# Editing a minibinder against the leucine-responsive regulatory protein

The target is the leucine-responsive regulatory protein of Pseudomonadota, a bacterial transcription regulator. The sequence used may cover only part of it.

Target sequence: MMSIDEVDRKLLARLKIDGRASVTTLSGVLGLARGTVQSRLTRLIEARVIKRFTVELNAPEAHDLVCAVMMIEVRGNTANSVQKALQRMPEITSLHRTCGVWDLVVEIETTNLVEFDGILARIRELPGVSNSETCPLLRQIG

The binder is a 70-residue minibinder that meets the target with two helices.

Starting sequence: SPEEESYERWIRKFERPIAEQEESLRRETSPAEREEIRESIRVFRRLLRRARRFLAAARARRLAREAASQ

Predicted structure:
Amino acid sequence: MMSIDEVDRKLLARLKIDGRASVTTLSGVLGLARGTVQSRLTRLIEARVIKRFTVELNAPEAHDLVCAVMMIEVRGNTANSVQKALQRMPEITSLHRTCGVWDLVVEIETTNLVEFDGILARIRELPGVSNSETCPLLRQIG
Amino acid sequence: SPEEESYERWIRKFERPIAEQEESLRRETSPAEREEIRESIRVFRRLLRRARRFLAAARARRLAREAASQ
């Protein structure tokens, strides 16, 4: 893991506020040369200090999102292959390994019940999945 | 209400693994295994907080409906 200095920290902090900030904007806000900003950003991305850029959405009550938590039990040594398959599903917004009876816990978001039923069926059909429980959740506001 | 009862049931389902894993943590001596158990507990605690927020919201909606029908 590469070392992060004070310049890197300021750059990262600004990007947390505005992930679409241009090199010109960052240069101006931070008082840094544009070349410095560019090279630091490239290095932080290449070293995977910045894992990815994404968006945070408001979740207004009028959205037709279907949300759920699904607890998954897998057989034997299949947890890695099941996890890999789950990571390819864009409807899965979080994935965690757990201890005890359950091996994996996922959070699911879809835009309608047909897609929701389809995702549950696909997960249950994955080789190695031996049991699952699904807790449907309404979209929370606030 | 049926919605509130469903969330209350799921809260209990998340509480159980937390309690079991906290007991396991007291007995585990391997630092790597202890960290895995701690991370698993954090996951269930986050889910528990989420379920509690959903329960609170459901209660608020029910009370608002009851007030509106006065």
């Amino acid at each position: 893991m590469m070392s992060i200095d004070e310049v890197d920290r300021k750059l990262l902090a600004r990007l947390k506020i505005d992930g679409r900030a241009s090199v010109t904007t960052l240069s101006g806000v931070l008082g840094l040369a544009r070349g410095t900003v560019q090279s630091r950003l490239t290095r932080l991305i290449e070293a995977r200090v910045i894992k990815r850029f994404t968006v945070e959405l408001n979740a207004p009550e009028a959205h037709d999102l279907v949300c759920a938590v699904m607890m998954i039990e897998v057989r034997g040594n299949t947890a890695n292959s099941v996890q890999k398959a789950l990571q390819r599903m864009p409807e899965i917004t979080s994935l965690h390994r757990t201890c005890g009876v359950w091996d994996l816990v996922v959070e699911i978001e879809t835009t309608n019940l047909v897609e929701f039923d389809g995702i549950l069926a696909r997960i249950r059909e994955l080789p190695g999945v031996s049991n699952s429980e699904t807790c449907p959740l309404l979209r929370q506001i606030g | 209400s049926p919605e509130e009862e469903s969330y209350e049931r799921w809260i209990r389902k998340f509480e159980r693994p937390i309690a079991e894993q906290e007991e396991s943590l007291r007995r585990e001596t391997s630092p790597a295994e202890r960290e895995e158990i701690r991370e698993s507990i954090r996951v269930f605690r986050r889910l528990l907080r989420r379920a509690r927020r959903f329960l609170a919201a459901a209660r608020a909606r029910r009370l608002a409906r009851e007030a509106a029908s006065q």

The target's site is a patch of strands, including V69, M71, H96, V105, E107, E133 and C135, flanked by loops at T98 to W102 and L137 to Q140. Every structure and binding effect here is a computational prediction, not a measurement.

Each candidate is made from the running best and compared with it, beginning with the starting design. Edited positions always belong to the binder.

## K to R at position 13, E to F at 36, I to W at 37

Does this candidate retain less affinity than the running best? Yes, it is predicted to retain less. Binder K13, on helix 1, forms a salt bridge with target E133, while E36 and I37 on helix 2 only graze target C99. The candidate cannot be placed reliably. Two bulky rings may crowd the C99 loop, but no edit can be singled out.

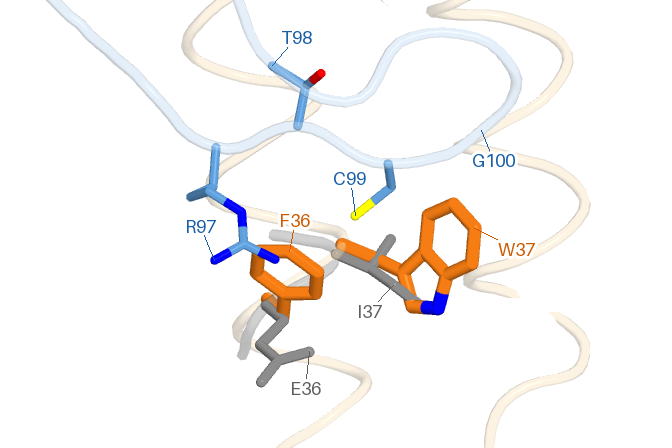
E to F at 36 and I to W at 37 near target T98 and C99, with old side chains gray, new ones orange and target residues blue. In every panel, a dashed line is a polar contact in that particular model; a bond that most other predictions lack is treated as absent in the text.

## V to Y at position 43, F to T at 44, R to N at 53

If built, would this candidate beat the running best? Probably not; it is expected to fall short. On helix 2, V43 rests against target H96 and T98, F44 against T98 and V105, and R53 has no lasting contact. No dependable pose emerges. Enlarging one nonpolar side chain while shrinking its neighbor may spoil the fit.

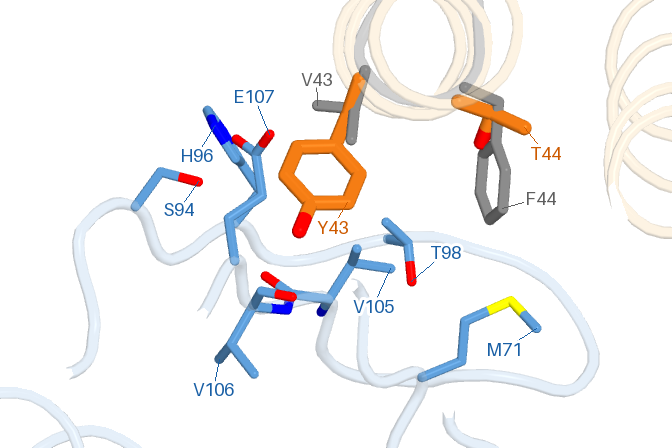
V to Y at 43 and F to T at 44, overlaid on the earlier pose near target H96, T98 and V105.

## Q to K at position 21, R to I at 50, R to Y at 61

Do these edits enhance binding? No, they are predicted to reduce it. Q21 on helix 1 touches target C99. On helix 2, R50 pairs with target E107 and leans on L137, while R61 makes no consistent contact. The candidate's placement is uncertain. Isoleucine cannot form that salt bridge, though the other edits may also matter.

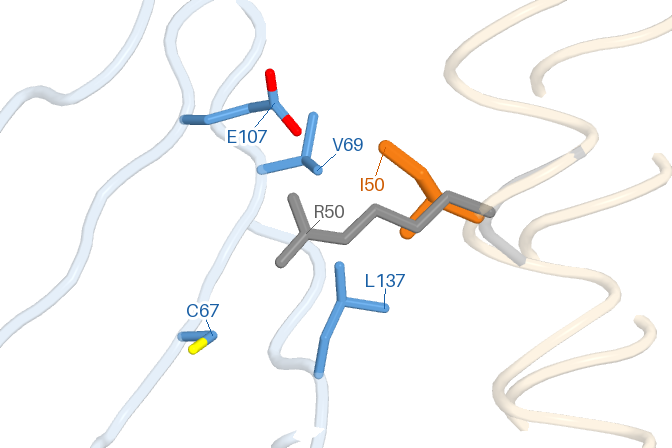
R to I at 50, overlaid on the earlier pose near target E107 and L137.

## Q to N at position 21

Would this edit hurt how the binder sticks? No, it is predicted to help greatly. Like glutamine, asparagine touches target C99, but it also hydrogen bonds to that residue's backbone. The shorter side chain seems to put its amide at the right distance.

Binder P17 and F44 now reach target W102, and F44 also meets M71. Meanwhile, binder Y7 loses its hydrogen bond to the target's L138 backbone, L47 leaves target E107, and R50 leaves target L137. This candidate becomes the running best.

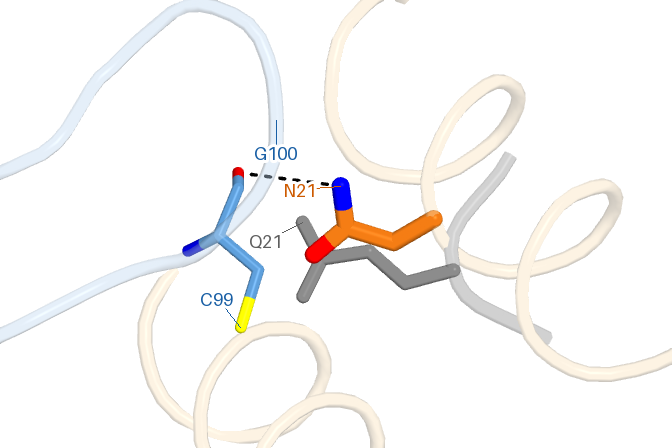
Q to N at 21 beside target C99 and G100.

## W to Q at position 10

Is this version a better binder than the running best? No, it is predicted to be much poorer. W10, on helix 1, lies against target C135 and P136. Glutamine hydrogen bonds to the P136 backbone instead, and the pose shifts.

Binder K13 reaches target C135, and binder E20 engages G100 and the V101 backbone. However, binder F14 leaves target M71, P17 leaves W102, and S40 loses its hydrogen bond to the C99 backbone. The broad tryptophan ring probably seats the helix in a way that a slim polar side chain cannot.

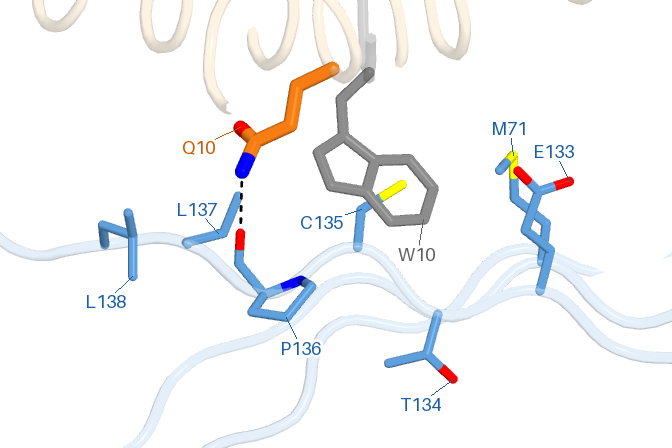
W to Q at 10 near target C135 and P136.

## E to K at position 36

Would this candidate lose its grip? No, its modelled grip tightens. Both side chains merely brush target C99, and the only new contact is far along helix 2, between binder F54 and target L138. The charge reversal may help, but the contacts do not explain the gain. K36 is carried forward.

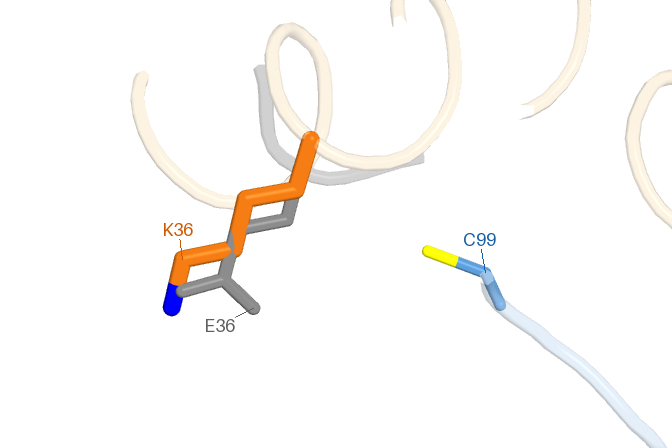
E to K at 36 beside target C99.

## V to Y at position 43

Does this candidate retain less affinity? Yes, far less, by prediction. V43 nestles against target H96, T98 and V105, and with tyrosine no credible pose is found. Made alone this time, the edit suggests that this spot has room for a small branched side chain but not a large ring.

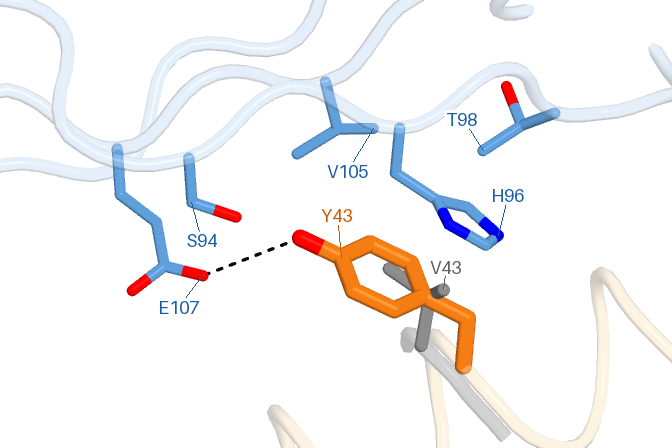
V to Y at 43 near target H96, T98 and V105.

## K to A at position 36, I to F at 37, S to D at 40

If built, would this candidate beat the running best? Probably not; it is expected to fall far short. K36 and I37 skim target C99, while S40, also on helix 2, touches T98 and C99 and hydrogen bonds to the C99 backbone. The candidate has no reliable placement. Aspartate is larger, charged and lacks serine's hydroxyl, making it a plausible but unproven cause.

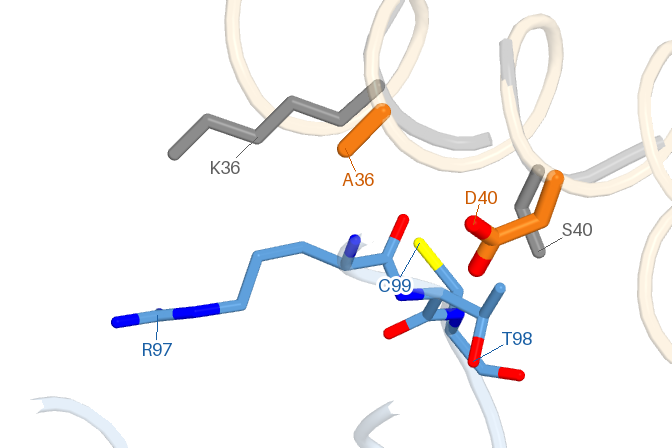
S to D at 40 and K to A at 36, overlaid on the earlier pose near target T98 and C99.

## F to V at position 14, F to Y at 44, R to T at 53

Do these edits enhance binding? Yes, they are predicted to. On helix 1, F14 touches target V69, M71 and C135, whereas valine has no lasting contact. Y44 keeps phenylalanine's contacts with target M71, T98 and W102, gives up V105, and adds a hydrogen bond to T98. Position 53 makes no regular contact either way.

Binder E3 now meets target L138, and Y7 touches C135 and regains its bond to the L138 backbone, while W10 leaves P136. The tyrosine hydroxyl is an appealing explanation, but the credit cannot be divided. All three edits are carried forward.

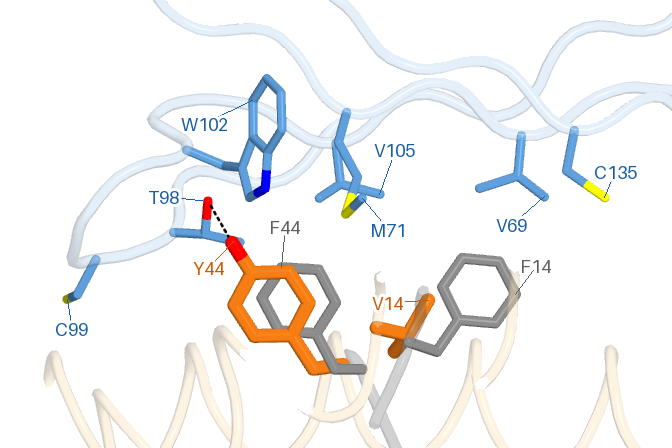
F to Y at 44 and F to V at 14 near target V69, M71, T98 and W102.

## E to T at position 3

Would this edit hurt how the binder sticks? No, the prediction shows no real effect. E3, at the start of helix 1, rests on target L138, which the shorter threonine only grazes. This peripheral contact apparently contributes little. The running best keeps E3.

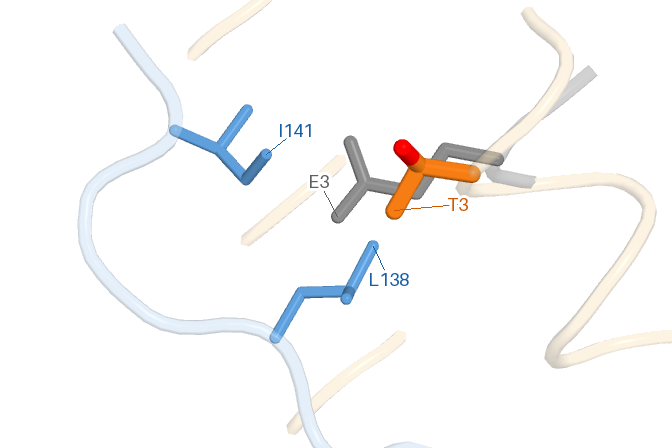
E to T at 3 near target L138 and I141.

## F to E at position 54

Is this version a better binder? No, it is predicted to be far poorer. F54 on helix 2 lies along target L137, L138 and R139, and the glutamate candidate cannot be positioned with confidence. Even with an arginine nearby, a charged group seems a poor substitute for a ring against leucines.

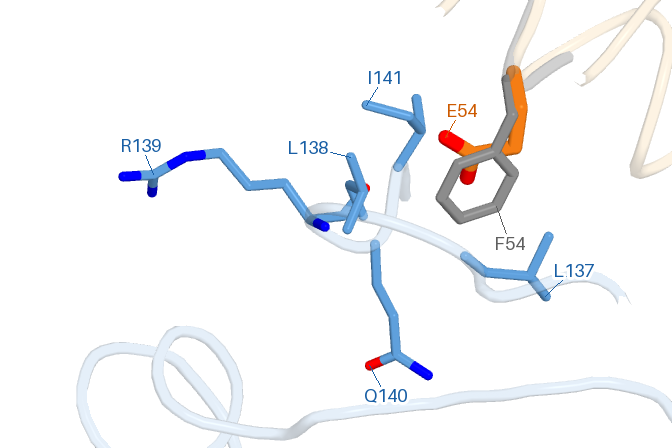
F to E at 54, overlaid on the earlier pose near target L137, L138 and R139.

## R to Y at position 46

Would this candidate lose its grip? Yes, its modelled grip loosens sharply. R46 on helix 2 hydrogen bonds to target H96 and forms a salt bridge with E107. Tyrosine yields no trustworthy pose, probably because it has neither the positive charge nor the flexibility to serve both partners.

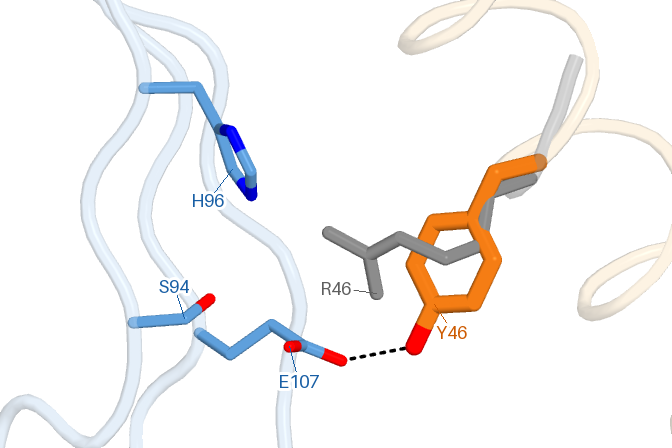
R to Y at 46 near target H96 and E107.

## Y to R at position 44

Does this candidate retain less affinity? Yes, it is predicted to retain much less. Y44 fits among target M71, T98 and W102, hydrogen bonding to T98. With arginine, the placement is unresolved. This largely nonpolar pocket seems to suit a neutral ring better than a flexible, charged chain.

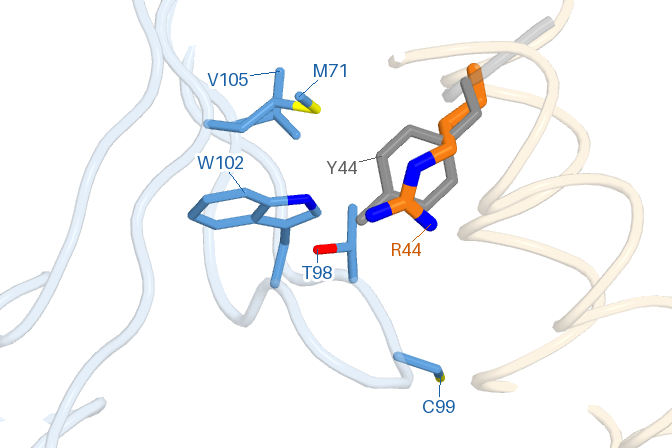
Y to R at 44, overlaid on the earlier pose near target M71, T98 and W102.

## F to T at position 54

If built, would this candidate beat the running best? Probably not; it is expected to fall short. Threonine touches target L138 and hydrogen bonds to its backbone, but gives up L137 and R139. Binder Y44 gains target V105, while E3 and Y7 lose their contact and hydrogen bond, respectively, with L138. The new bond apparently does not make up for the lost ring.

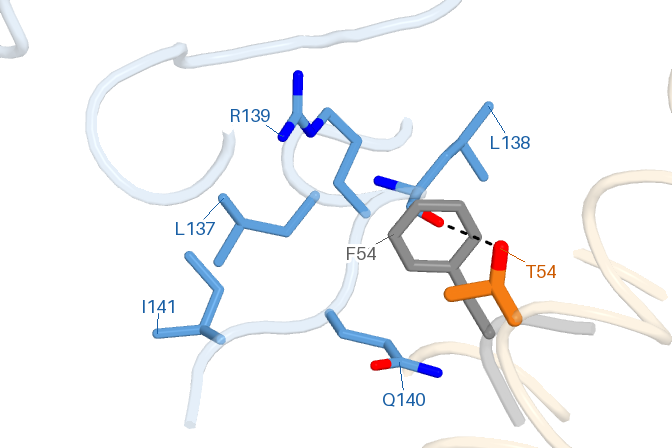
F to T at 54 near target L137, L138 and R139.

## N to Y at position 21

Does this edit enhance binding? No, it is predicted to reduce it greatly. N21 sits against target C99 and bonds to its backbone, and the tyrosine candidate finds no dependable pose. Given the earlier gain from shortening glutamine, this loop seems to favor a compact amide.

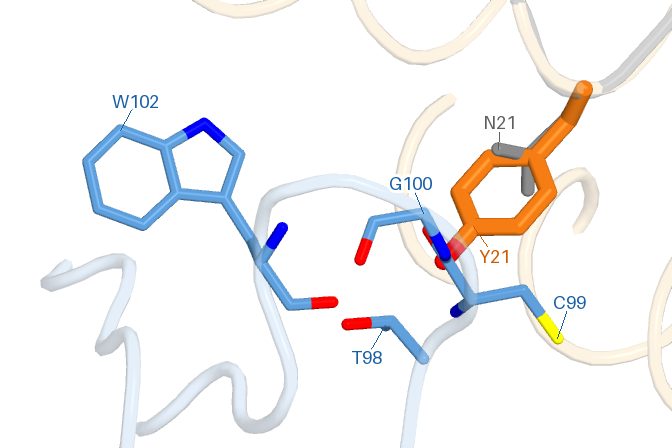
N to Y at 21, overlaid on the earlier pose near target C99 and G100.

## L to Y at position 47

Would this edit hurt how the binder sticks? Yes, it is predicted to hurt badly. L47 on helix 2 meets target V69 and V105 in a nonpolar patch on the strands. No convincing pose results with tyrosine, whose longer, polar-tipped ring probably does not fit there.

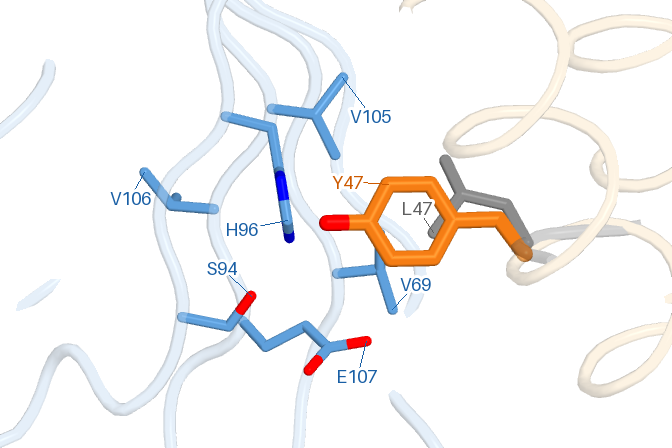
L to Y at 47, overlaid on the earlier pose near target V69 and V105.

## R to M at position 50

Is this version a better binder? No, it is predicted to be much poorer. R50 forms a salt bridge with target E107 and touches L137, while the methionine candidate cannot be placed reliably. Methionine keeps a long, flexible chain, so the missing charged tip is the likely problem.

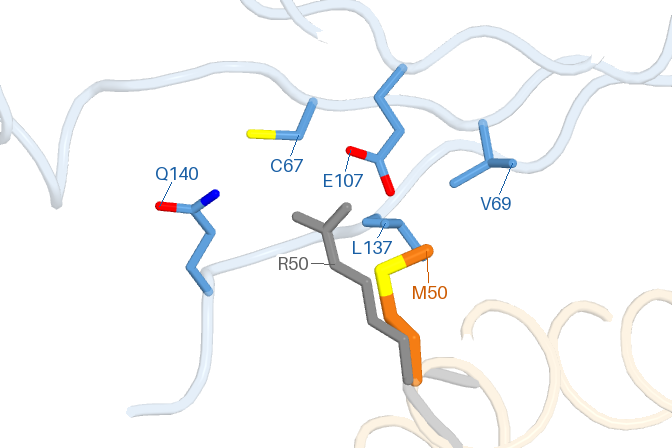
R to M at 50, overlaid on the earlier pose near target E107 and L137.

## N to D at position 21, R to F at 50, F to W at 54

Would this candidate lose its grip? Yes, its modelled grip loosens greatly, and its pose is uncertain. Aspartate lacks the amide N21 offers target C99, phenylalanine cannot pair with target E107, and tryptophan adds bulk against the L137 loop. Losing R50 is costly even alone, so this says little about the other edits.

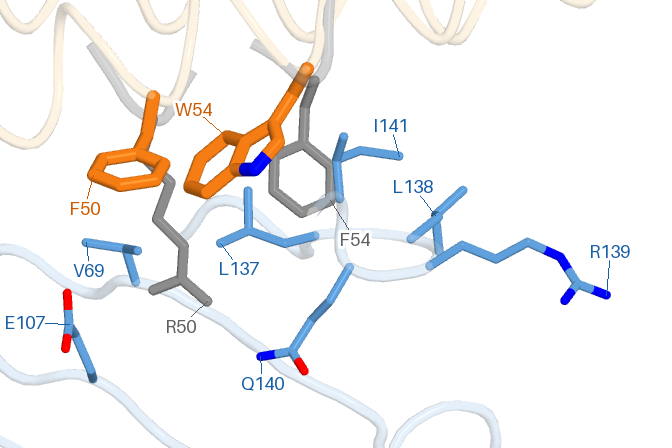
F to W at 54 and R to F at 50, overlaid on the earlier pose near target E107, L137 and L138.

## Y to H at position 44, L to I at 47, F to V at 54

Does this candidate retain less affinity? Yes, far less, by prediction. H44 touches target T98 but loses the hydrogen bond, along with M71 and W102. I47 still meets target V69 and V105, and V54 keeps only L137. Binder E3 leaves target L138, and Y7 moves its backbone hydrogen bond from L138 to P136. Reduced coverage at 44 and 54 may explain the loss, though no edit is isolated.

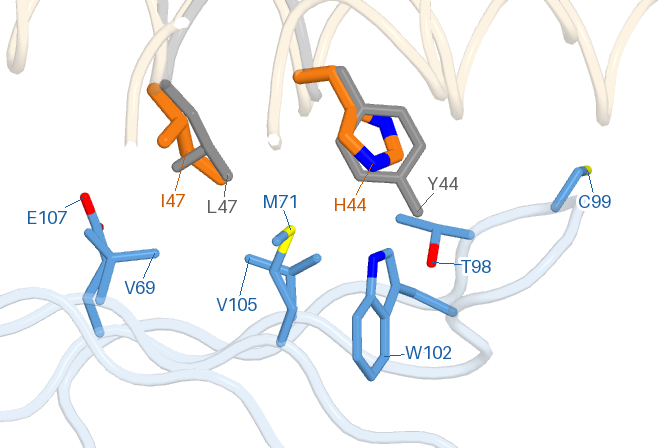
Y to H at 44 and L to I at 47 near target V69, M71, T98, W102 and V105.

## The overall best design

The best design carries F to V at 14, Q to N at 21, E to K at 36, F to Y at 44 and R to T at 53. It is predicted to bind far better than the start, and its modelled interface is confident.

Final sequence: SPEEESYERWIRKVERPIAENEESLRRETSPAEREKIRESIRVYRRLLRRARTFLAAARARRLAREAASQ

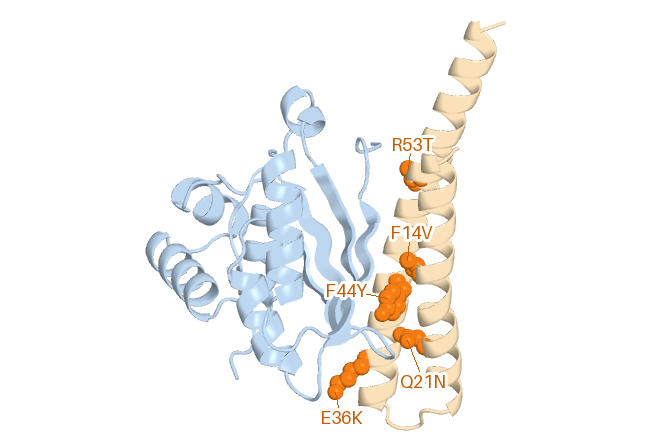
The whole final complex, with the target pale blue, the binder pale orange and side chains that differ from the start as orange spheres.

## What this target wants from a binder

The predictions favor a close nonpolar fit over the target's strands: a broad tryptophan at binder position 10, a small valine at 43, a leucine at 47, and tyrosine or phenylalanine at 44 against target M71, T98 and W102. Phenylalanine at 54 suits the target's L137 loop.

Around that core, they favor arginines at 46 and 50 for target E107, a short amide at 21 for the target's C99 backbone, and lysine over glutamate at 36. Binder Y7, K13, P17 and S40 also contribute contacts, but none is edited alone. Position 3 tolerates threonine.

They argue against tyrosine at 21, 43 or 47, against arginine at 44 or glutamate at 54, and against removing either arginine that pairs with E107. At 10 and 54, trading a well-seated ring for a new hydrogen bond is predicted to be a poor exchange.